Side-chain requirements of a nanobody against a TfoX family protein

The site on this TfoX family protein from Pseudomonadota poses a problem of mixed chemistry. Methionines and aromatic rings lie among charged side chains on its strands and loops, so a binder must cover nonpolar surface without stranding polar groups. All structures and binding effects described here are predicted by computation, and none is measured in a laboratory.

Target sequence: MPTKSAPPANRQFADYCCDLLSTQGPCVPKRMFGGWGIAIDGMTLAIIADVGGGEKLWLKGDEEARARFEAAGCERFTYQMKDRLASMGYYTAPEEAMDSQDAMRPWAQLALECALRARVAKPSKAAAKRAPARKPAAKASRKSPQASAKAKR

Starting nanobody: QVQLVESGGGLVQPGGSLRLSCAASGIKYDIYWVGWYRQAPGKQRELVARSIGYGNERYADSVKGRFTISRDNDKSTVYLQMNSLKPEDTAVYYCNIQELDPVTGDFRDSWGQGTQVTVSS

Predicted complex (target, then binder):
Amino acid sequence: MPTKSAPPANRQFADYCCDLLSTQGPCVPKRMFGGWGIAIDGMTLAIIADVGGGEKLWLKGDEEARARFEAAGCERFTYQMKDRLASMGYYTAPEEAMDSQDAMRPWAQLALECALRARVAKPSKAAAKRAPARKPAAKASRKSPQASAKAKR
Amino acid sequence: QVQLVESGGGLVQPGGSLRLSCAASGIKYDIYWVGWYRQAPGKQRELVARSIGYGNERYADSVKGRFTISRDNDKSTVYLQMNSLKPEDTAVYYCNIQELDPVTGDFRDSWGQGTQVTVSS
């Protein structure tokens, strides 16, 4: 008789991180090949991934928030390509933020602000097609039916 | 729409080698995870190998030291070199690419149709 096994170690970490971030609302973990995504209201708030330094929680940031993360000593999501380093706007929280919801709250709030900016700033599909940069396509809407419908051609 | 086409499968004797290829089209972003999964008859699909970049490869214990994942981003192609093949490696092998939208953080999960590998004398 198959019984539910205990969650894998990485699922336990994902559940813990969802709890830490839940001051911003109900967080939903979703499995991804390289780890986990953590979403709130269909927006990705954080990812859990190992890019060479061990599995870590990476909070959604952007260029506006970059200075705040870096001033606190947070690491930016970076991994080695064949001939260059690649990065994107995700950052660790300070170590103490991993200790409690209260310590994480200002960082979770910053991540939510960045996710909201990405959703609002998502241009039409035409603009995104011209730029390599990408945009939100969130289930907040399951991609906002009206914007997605027009932008998704 | 990312489209993935696997090739390179076939029938091979135990101890032989095969190189699987996965040609991708429609990749939009620089950051993506690549992986190979396999599914034997009556079993669930299992991870064989994955990579996000160079030096960050992970393998199932059953294939470590025998299989190597690699990719050529210029050709948008992912490879699985399979050496020292055993009958228990018989399965349909699937290529998987997950892209991360750098603006939204959303993931796109794309799968190939699969290629059969049969290891039999």

Numbering runs sequentially along each chain, without an antibody scheme. Each mutant is made from, and compared with, the best design so far, called the parent. Replacements are always in the binder.

The first mutant changes valine 103 to proline in CDR3, where the valine grazes the target's Lys60 and Ala118. The predicted result is poorer binding, so the parent stays. No reliable complex emerges; a proline directly after the binder's Pro102 may restrict the loop too much.

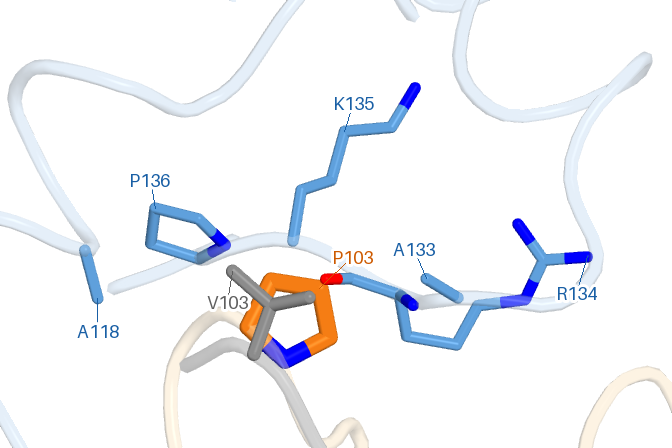
Valine 103 to proline, laid onto the parent's pose near target Ala118 and Arg134, with the old side chain gray, the new one orange and target residues blue. Each close-up shows one of several predicted models, with close polar atoms joined by dashes; only those that persist from model to model count as bonds in the text.

In CDR1, tyrosine 29 to arginine is paired with glycine 35 to aspartate. The tyrosine has no steady contact, and the glycine brushes target Phe33. The pair is predicted to reduce affinity and is dropped. The pose is uncertain, though a carboxylate would plausibly sit badly beside that nonpolar ring.

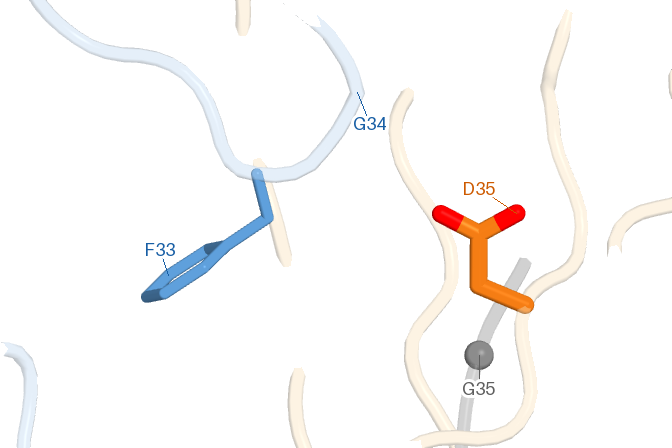
Glycine 35 to aspartate, with target Phe33 and Gly34.

Tyrosine 29 to asparagine comes with aspartate 30 to glycine, at a position that forms a salt bridge with target Arg84. In the model this seems to hurt binding, and the parent is retained. The mutant cannot be placed reliably, but glycine cannot pair with arginine, which may contribute.

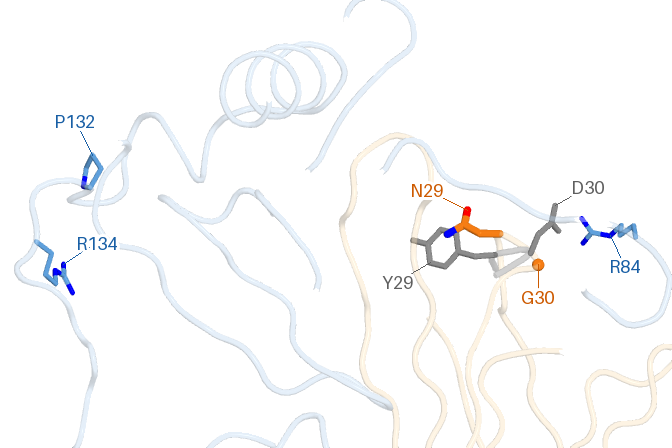
Aspartate 30 to glycine and tyrosine 29 to asparagine, with target Arg84, Pro132 and Arg134.

The next mutant combines isoleucine 31 to asparagine with tyrosine 54 to phenylalanine. The CDR1 isoleucine rests on target Tyr79 and Met88; the CDR2 tyrosine lies against target Met81 and Lys82 and hydrogen-bonds to Gln80, backbone to backbone. The computed outcome is weaker binding, and neither is kept. Without a dependable pose, one can only suspect that asparagine suits the nonpolar patch poorly.

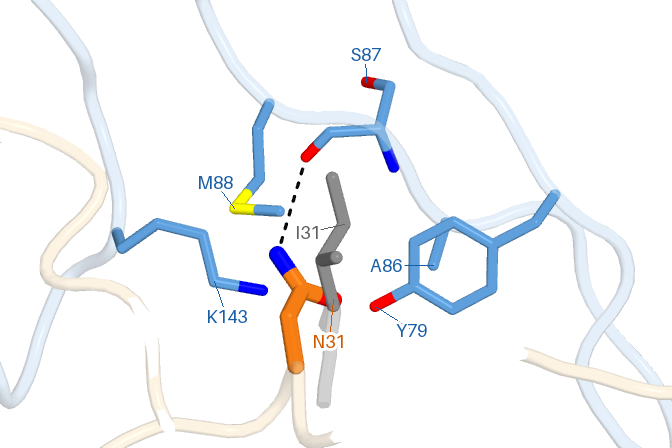
Isoleucine 31 to asparagine, with target Tyr79 and Met88.

Tyrosine 29 to phenylalanine accompanies glutamine 98 to aspartate, proline 102 to glutamate and valine 103 to aspartate in CDR3. The glutamine contacts target Met32 and Phe33 and bonds to the latter's backbone, while the proline and valine skim target Lys60. The set is predicted to roughly preserve affinity, and the parent stands. In a shifted pose, binder Asp98 keeps only the Phe33 side contact, while Glu102 gains a backbone hydrogen bond with target Lys60 and touches Met88. Gains and losses may cancel.

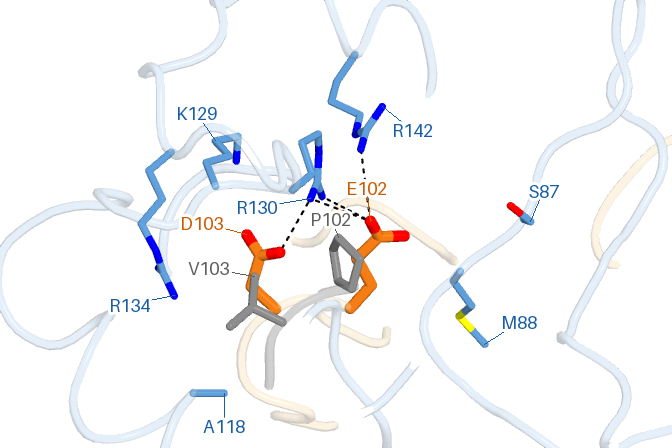
Proline 102 to glutamate and valine 103 to aspartate, with target Ser87, Met88 and Ala118.

Tryptophan 33 to proline is tested with leucine 100 to valine. The CDR1 tryptophan covers target Met32, Phe33 and Phe77, and the CDR3 leucine meets target Met88. The model suggests harm to binding, so both are discarded. No arrangement is well supported, but both side chains shrink and probably cover less nonpolar surface.

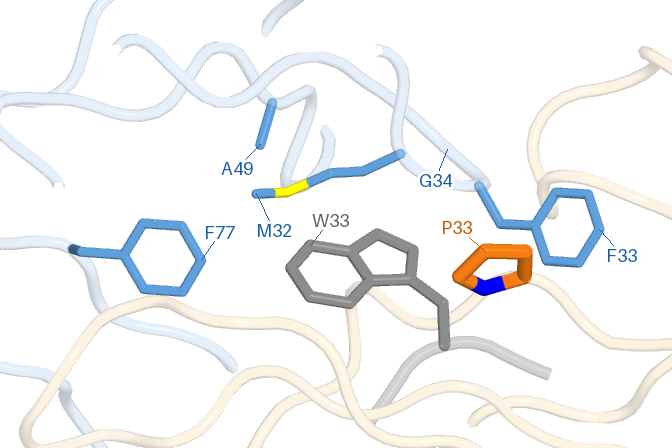
Tryptophan 33 to proline, with target Met32, Phe33 and Phe77.

Lysine 28 to glutamate in CDR1 joins aspartate 106 to glutamine in CDR3. The lysine has no consistent partner, and the aspartate only grazes target Gly42 and Thr44. The prediction is poorer binding, and the parent remains. The pose is unresolved, and these slight contacts do not explain the loss.

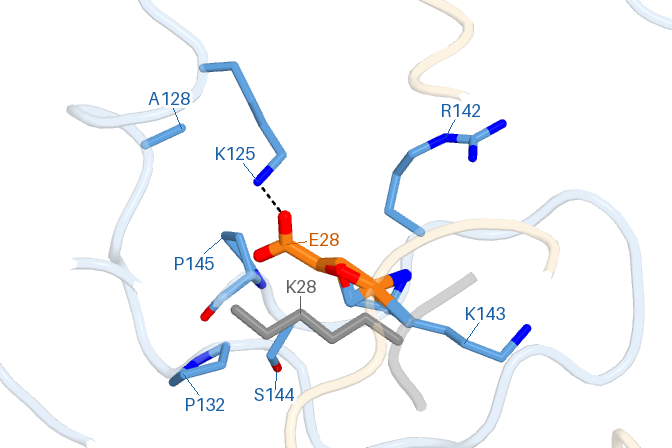
Lysine 28 to glutamate, with target Lys125, Arg142 and Lys143.

Serine 51 to arginine in CDR2 is combined with proline 102 to isoleucine. The old residues lightly touch target Phe33 and Lys60, respectively. The pair is predicted to reduce affinity greatly and is rejected. No credible complex results; the arginine may be too large for the serine's place.

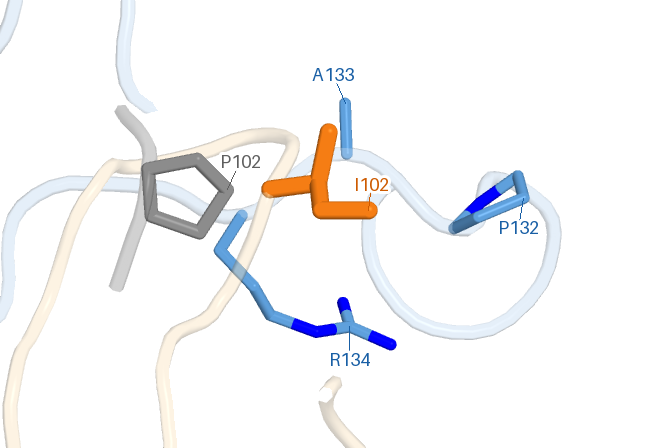
Proline 102 to isoleucine, laid onto the parent's pose, with target Pro132, Ala133 and Arg134.

Leucine 100 to tyrosine alters only the CDR3 residue lying against target Met88. By computation it seems to help binding, and this mutant becomes the parent. The tyrosine keeps Met88, reaches target Tyr90 and hydrogen-bonds to the backbone of Gly89, so a broad ring with a polar tip probably suits this spot. The pose also shifts: binder Tyr32 takes over target Tyr79 and Met88 from binder Ile31, and binder Thr104 gains a backbone hydrogen bond with target Lys60.

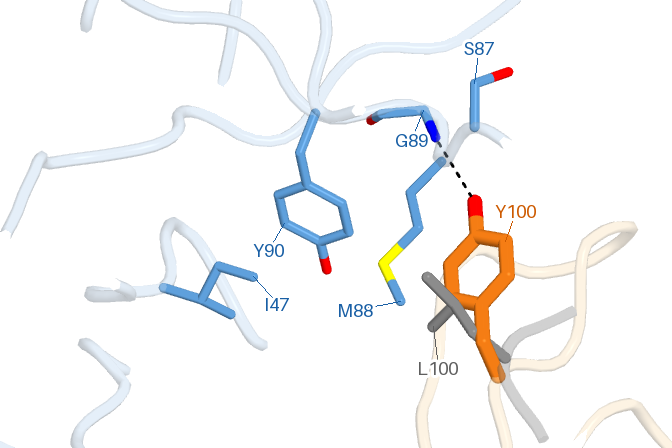
Leucine 100 to tyrosine, with target Met88, Gly89 and Tyr90.

Tryptophan 33 to glutamine comes with tyrosine 54 to tryptophan. The old tryptophan now contacts target Phe33 and Gly34, and the tyrosine still lines target Gln80 to Lys82. The computed result is poorer binding, and neither is adopted. Binder Trp54 keeps the tyrosine's contacts, but Gln33 retains only target Phe33, and the pose moves, breaking the salt bridge to target Arg84. Losing the ring at binder position 33 is a plausible cause.

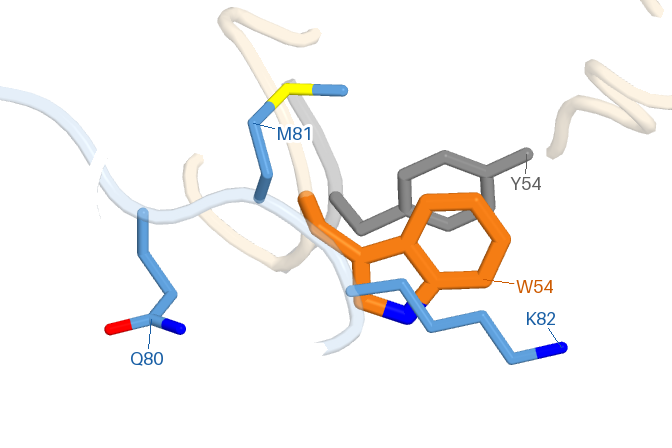
Tyrosine 54 to tryptophan, with the old binder laid onto the new pose beside target Gln80, Met81 and Lys82.

Isoleucine 52 to methionine changes a CDR2 residue nestled against target Val51, Phe77 and Tyr79. It is predicted to leave affinity about the same and is not carried forward. Methionine keeps only Val51, and binder Asn56 loses its hydrogen bond to that residue's backbone. The contacts do not explain the tolerance, though the position stays nonpolar.

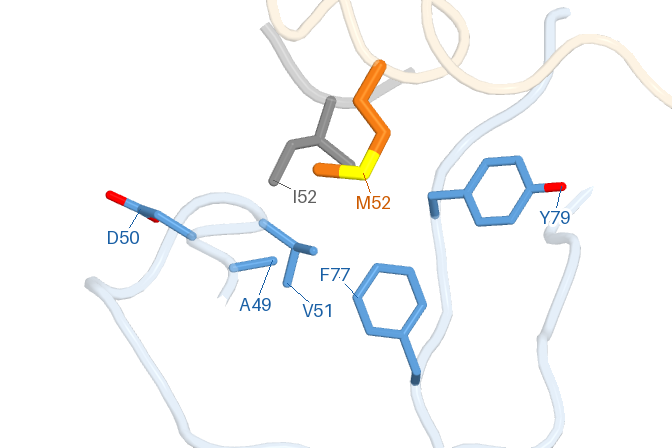
Isoleucine 52 to methionine, with target Val51, Phe77 and Tyr79.

Tyrosine 100 to leucine is paired with threonine 104 to glutamine. The tyrosine engages target Met88, Gly89 and Tyr90, and the threonine has its backbone bond with target Lys60. In the model the pair seems to hurt binding badly, and the parent stays. Leucine holds only Met88, and glutamine makes merely glancing contacts. As the pose shifts, binder Asp106 loses a salt bridge to target Lys60, and binder Phe107 leaves target Met88 and Tyr90, suggesting that the CDR3 contacts depend on one another.

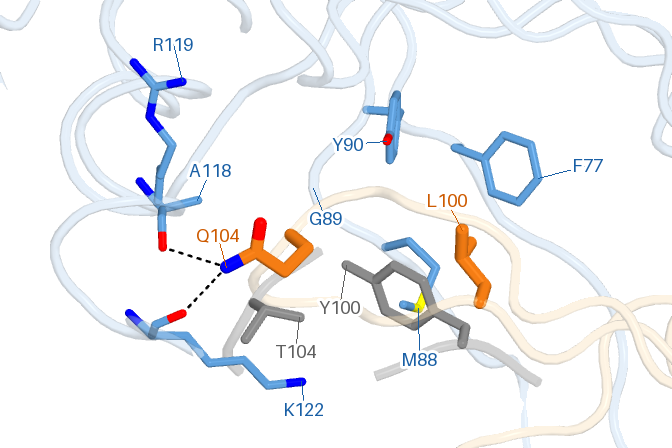
Tyrosine 100 to leucine and threonine 104 to glutamine, with target Met88, Tyr90 and Lys122.

In CDR1, tyrosine 32 to proline accompanies tryptophan 33 to phenylalanine. The tyrosine touches target Tyr79 and Met88, and the tryptophan target Phe33 and Gly34. The predicted result is much stronger binding, and both enter the parent. In an adjusted pose, proline retains the tyrosine's partners, while phenylalanine meets target Phe33, Phe77 and Met88. The smaller ring may fit this nonpolar cluster better, and proline may steady the loop, but their contributions cannot be separated.

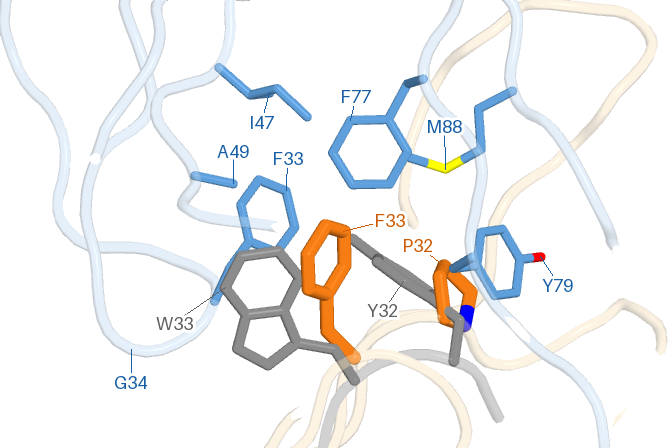
Tryptophan 33 to phenylalanine and tyrosine 32 to proline, with target Phe33, Phe77, Tyr79 and Met88.

Isoleucine 52 to histidine replaces a side chain now touching target Val51 and Phe77. It is predicted to reduce affinity sharply and is discarded. Histidine keeps both partners and adds target Tyr79, and the shifted pose gains contacts elsewhere. Contacts therefore fail to explain the loss; burying a polar ring where isoleucine and methionine are tolerated may be costly.

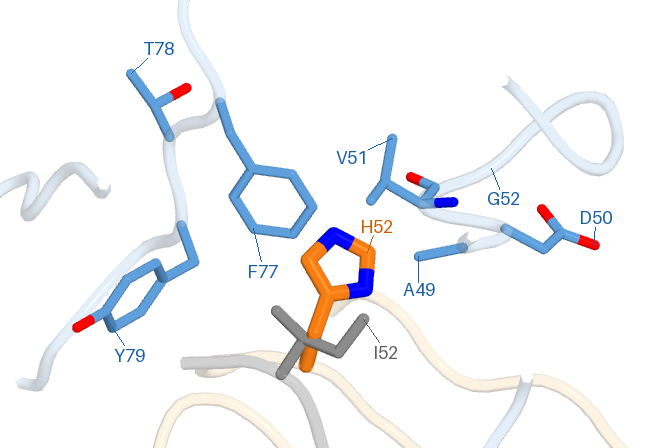
Isoleucine 52 to histidine, with target Val51, Phe77 and Tyr79.

Another mutant combines aspartate 30 to glutamate, isoleucine 52 to leucine, glutamine 98 to asparagine and aspartate 109 to glutamate. The first three old residues contact, in turn, target Arg84, Val51 with Phe77, and Phe33; the CDR3 aspartate has no steady partner. Computationally the set seems to help binding, and it becomes the parent. Binder Glu30 keeps the salt bridge and adds target Met81, Leu52 adds target Tyr79, and the other two contact patterns are unchanged. The added nonpolar contact may outweigh the shift that takes binder Phe33 off target Phe77 and Met88, although no replacement earns individual credit.

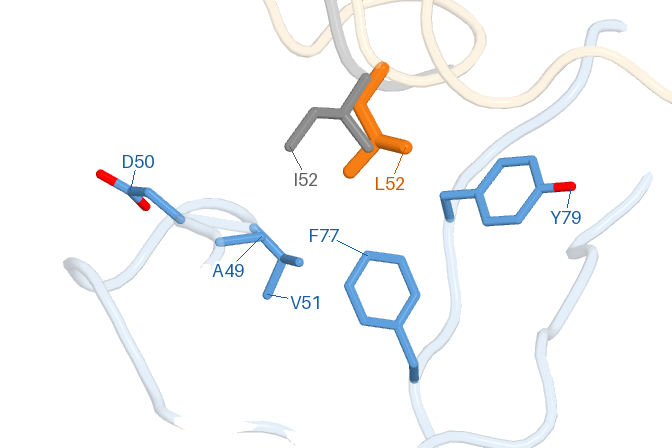
Isoleucine 52 to leucine, with target Val51, Phe77 and Tyr79.

Leucine 52 to isoleucine is joined by glycine 53 to alanine, tyrosine 100 to asparagine and phenylalanine 107 to tyrosine. The leucine and glycine lie near target Tyr79, the tyrosine holds target Met88 and Gly89, and the phenylalanine spans target Met32, Phe33, Ile47, Met88 and Tyr90. The prediction is far poorer binding, and the parent is unchanged. No trustworthy pose is found. Removing the ring at binder position 100 and adding a hydroxyl at the enclosed position 107 are both plausible causes.

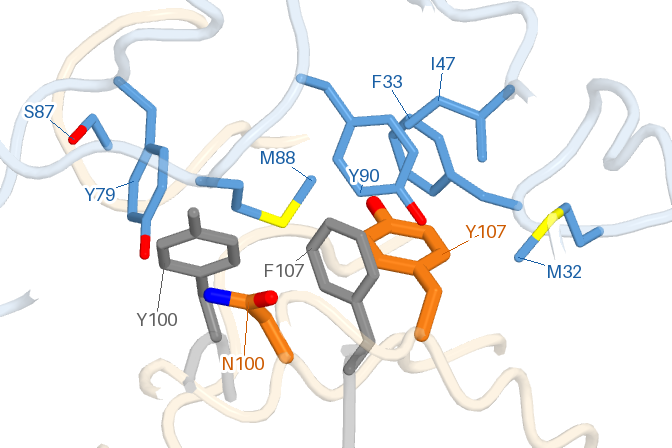
Phenylalanine 107 to tyrosine and tyrosine 100 to asparagine, with target Met32, Ile47, Met88 and Tyr90.

Arginine 50 to isoleucine in CDR2 comes with asparagine 98 to aspartate; both old residues lean on target Phe33. The pair is predicted to lower affinity and is not kept. Both new residues retain that contact and isoleucine adds target Gly34, but binder Arg58 loses its salt bridge to target Glu55. A more negative binder may suit this partly acidic area less well.

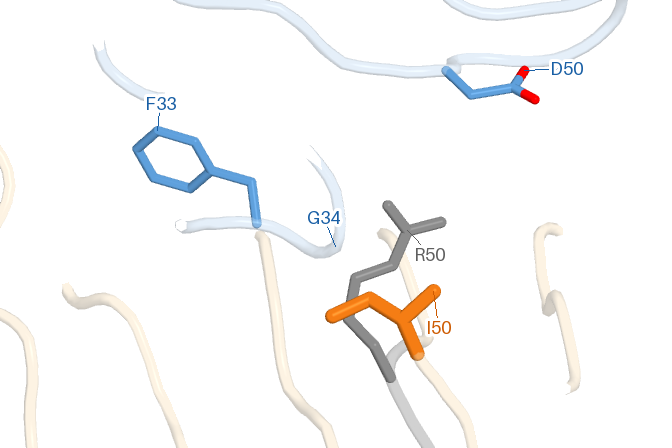
Arginine 50 to isoleucine, with target Phe33, Gly34 and Asp50.

The best design overall carries Glu30, Pro32, Phe33, Leu52, Asn98, Tyr100 and Glu109. It is predicted to bind far better than the starting nanobody, with a confidently modelled interface.

Final nanobody: QVQLVESGGGLVQPGGSLRLSCAASGIKYEIPFVGWYRQAPGKQRELVARSLGYGNERYADSVKGRFTISRDNDKSTVYLQMNSLKPEDTAVYYCNINEYDPVTGDFRESWGQGTQVTVSS

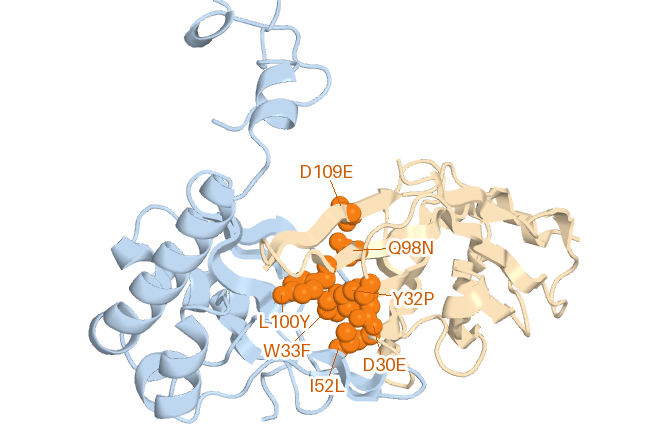
The final complex, with the target pale blue, the binder pale orange and side chains that differ from the start as orange spheres.

The predictions favor a nonpolar core with polar anchors around it. Binder position 100 is best served by tyrosine, which covers target Met88 and bonds to the Gly89 backbone. Phenylalanines at binder positions 33 and 107 meet target Phe33, Pro32 of the binder rests on target Tyr79 and Met88, and position 52 needs a nonpolar chain such as leucine against target Val51, Phe77 and Tyr79. Around this core, an acid at binder position 30 pairs with target Arg84, binder Arg58 with target Glu55, and binder Asp106 with target Lys60 and Lys122, while binder Tyr54, Thr104 and Gly105 supply backbone hydrogen bonds.

The predictions most clearly disfavor histidine at binder position 52 and proline at 103. With less certainty, because these replacements come in combinations, they also advise against losing the rings at binder positions 33 and 100, removing the acid at 30, or putting charged side chains in place of the binder's small Gly35 and Ser51.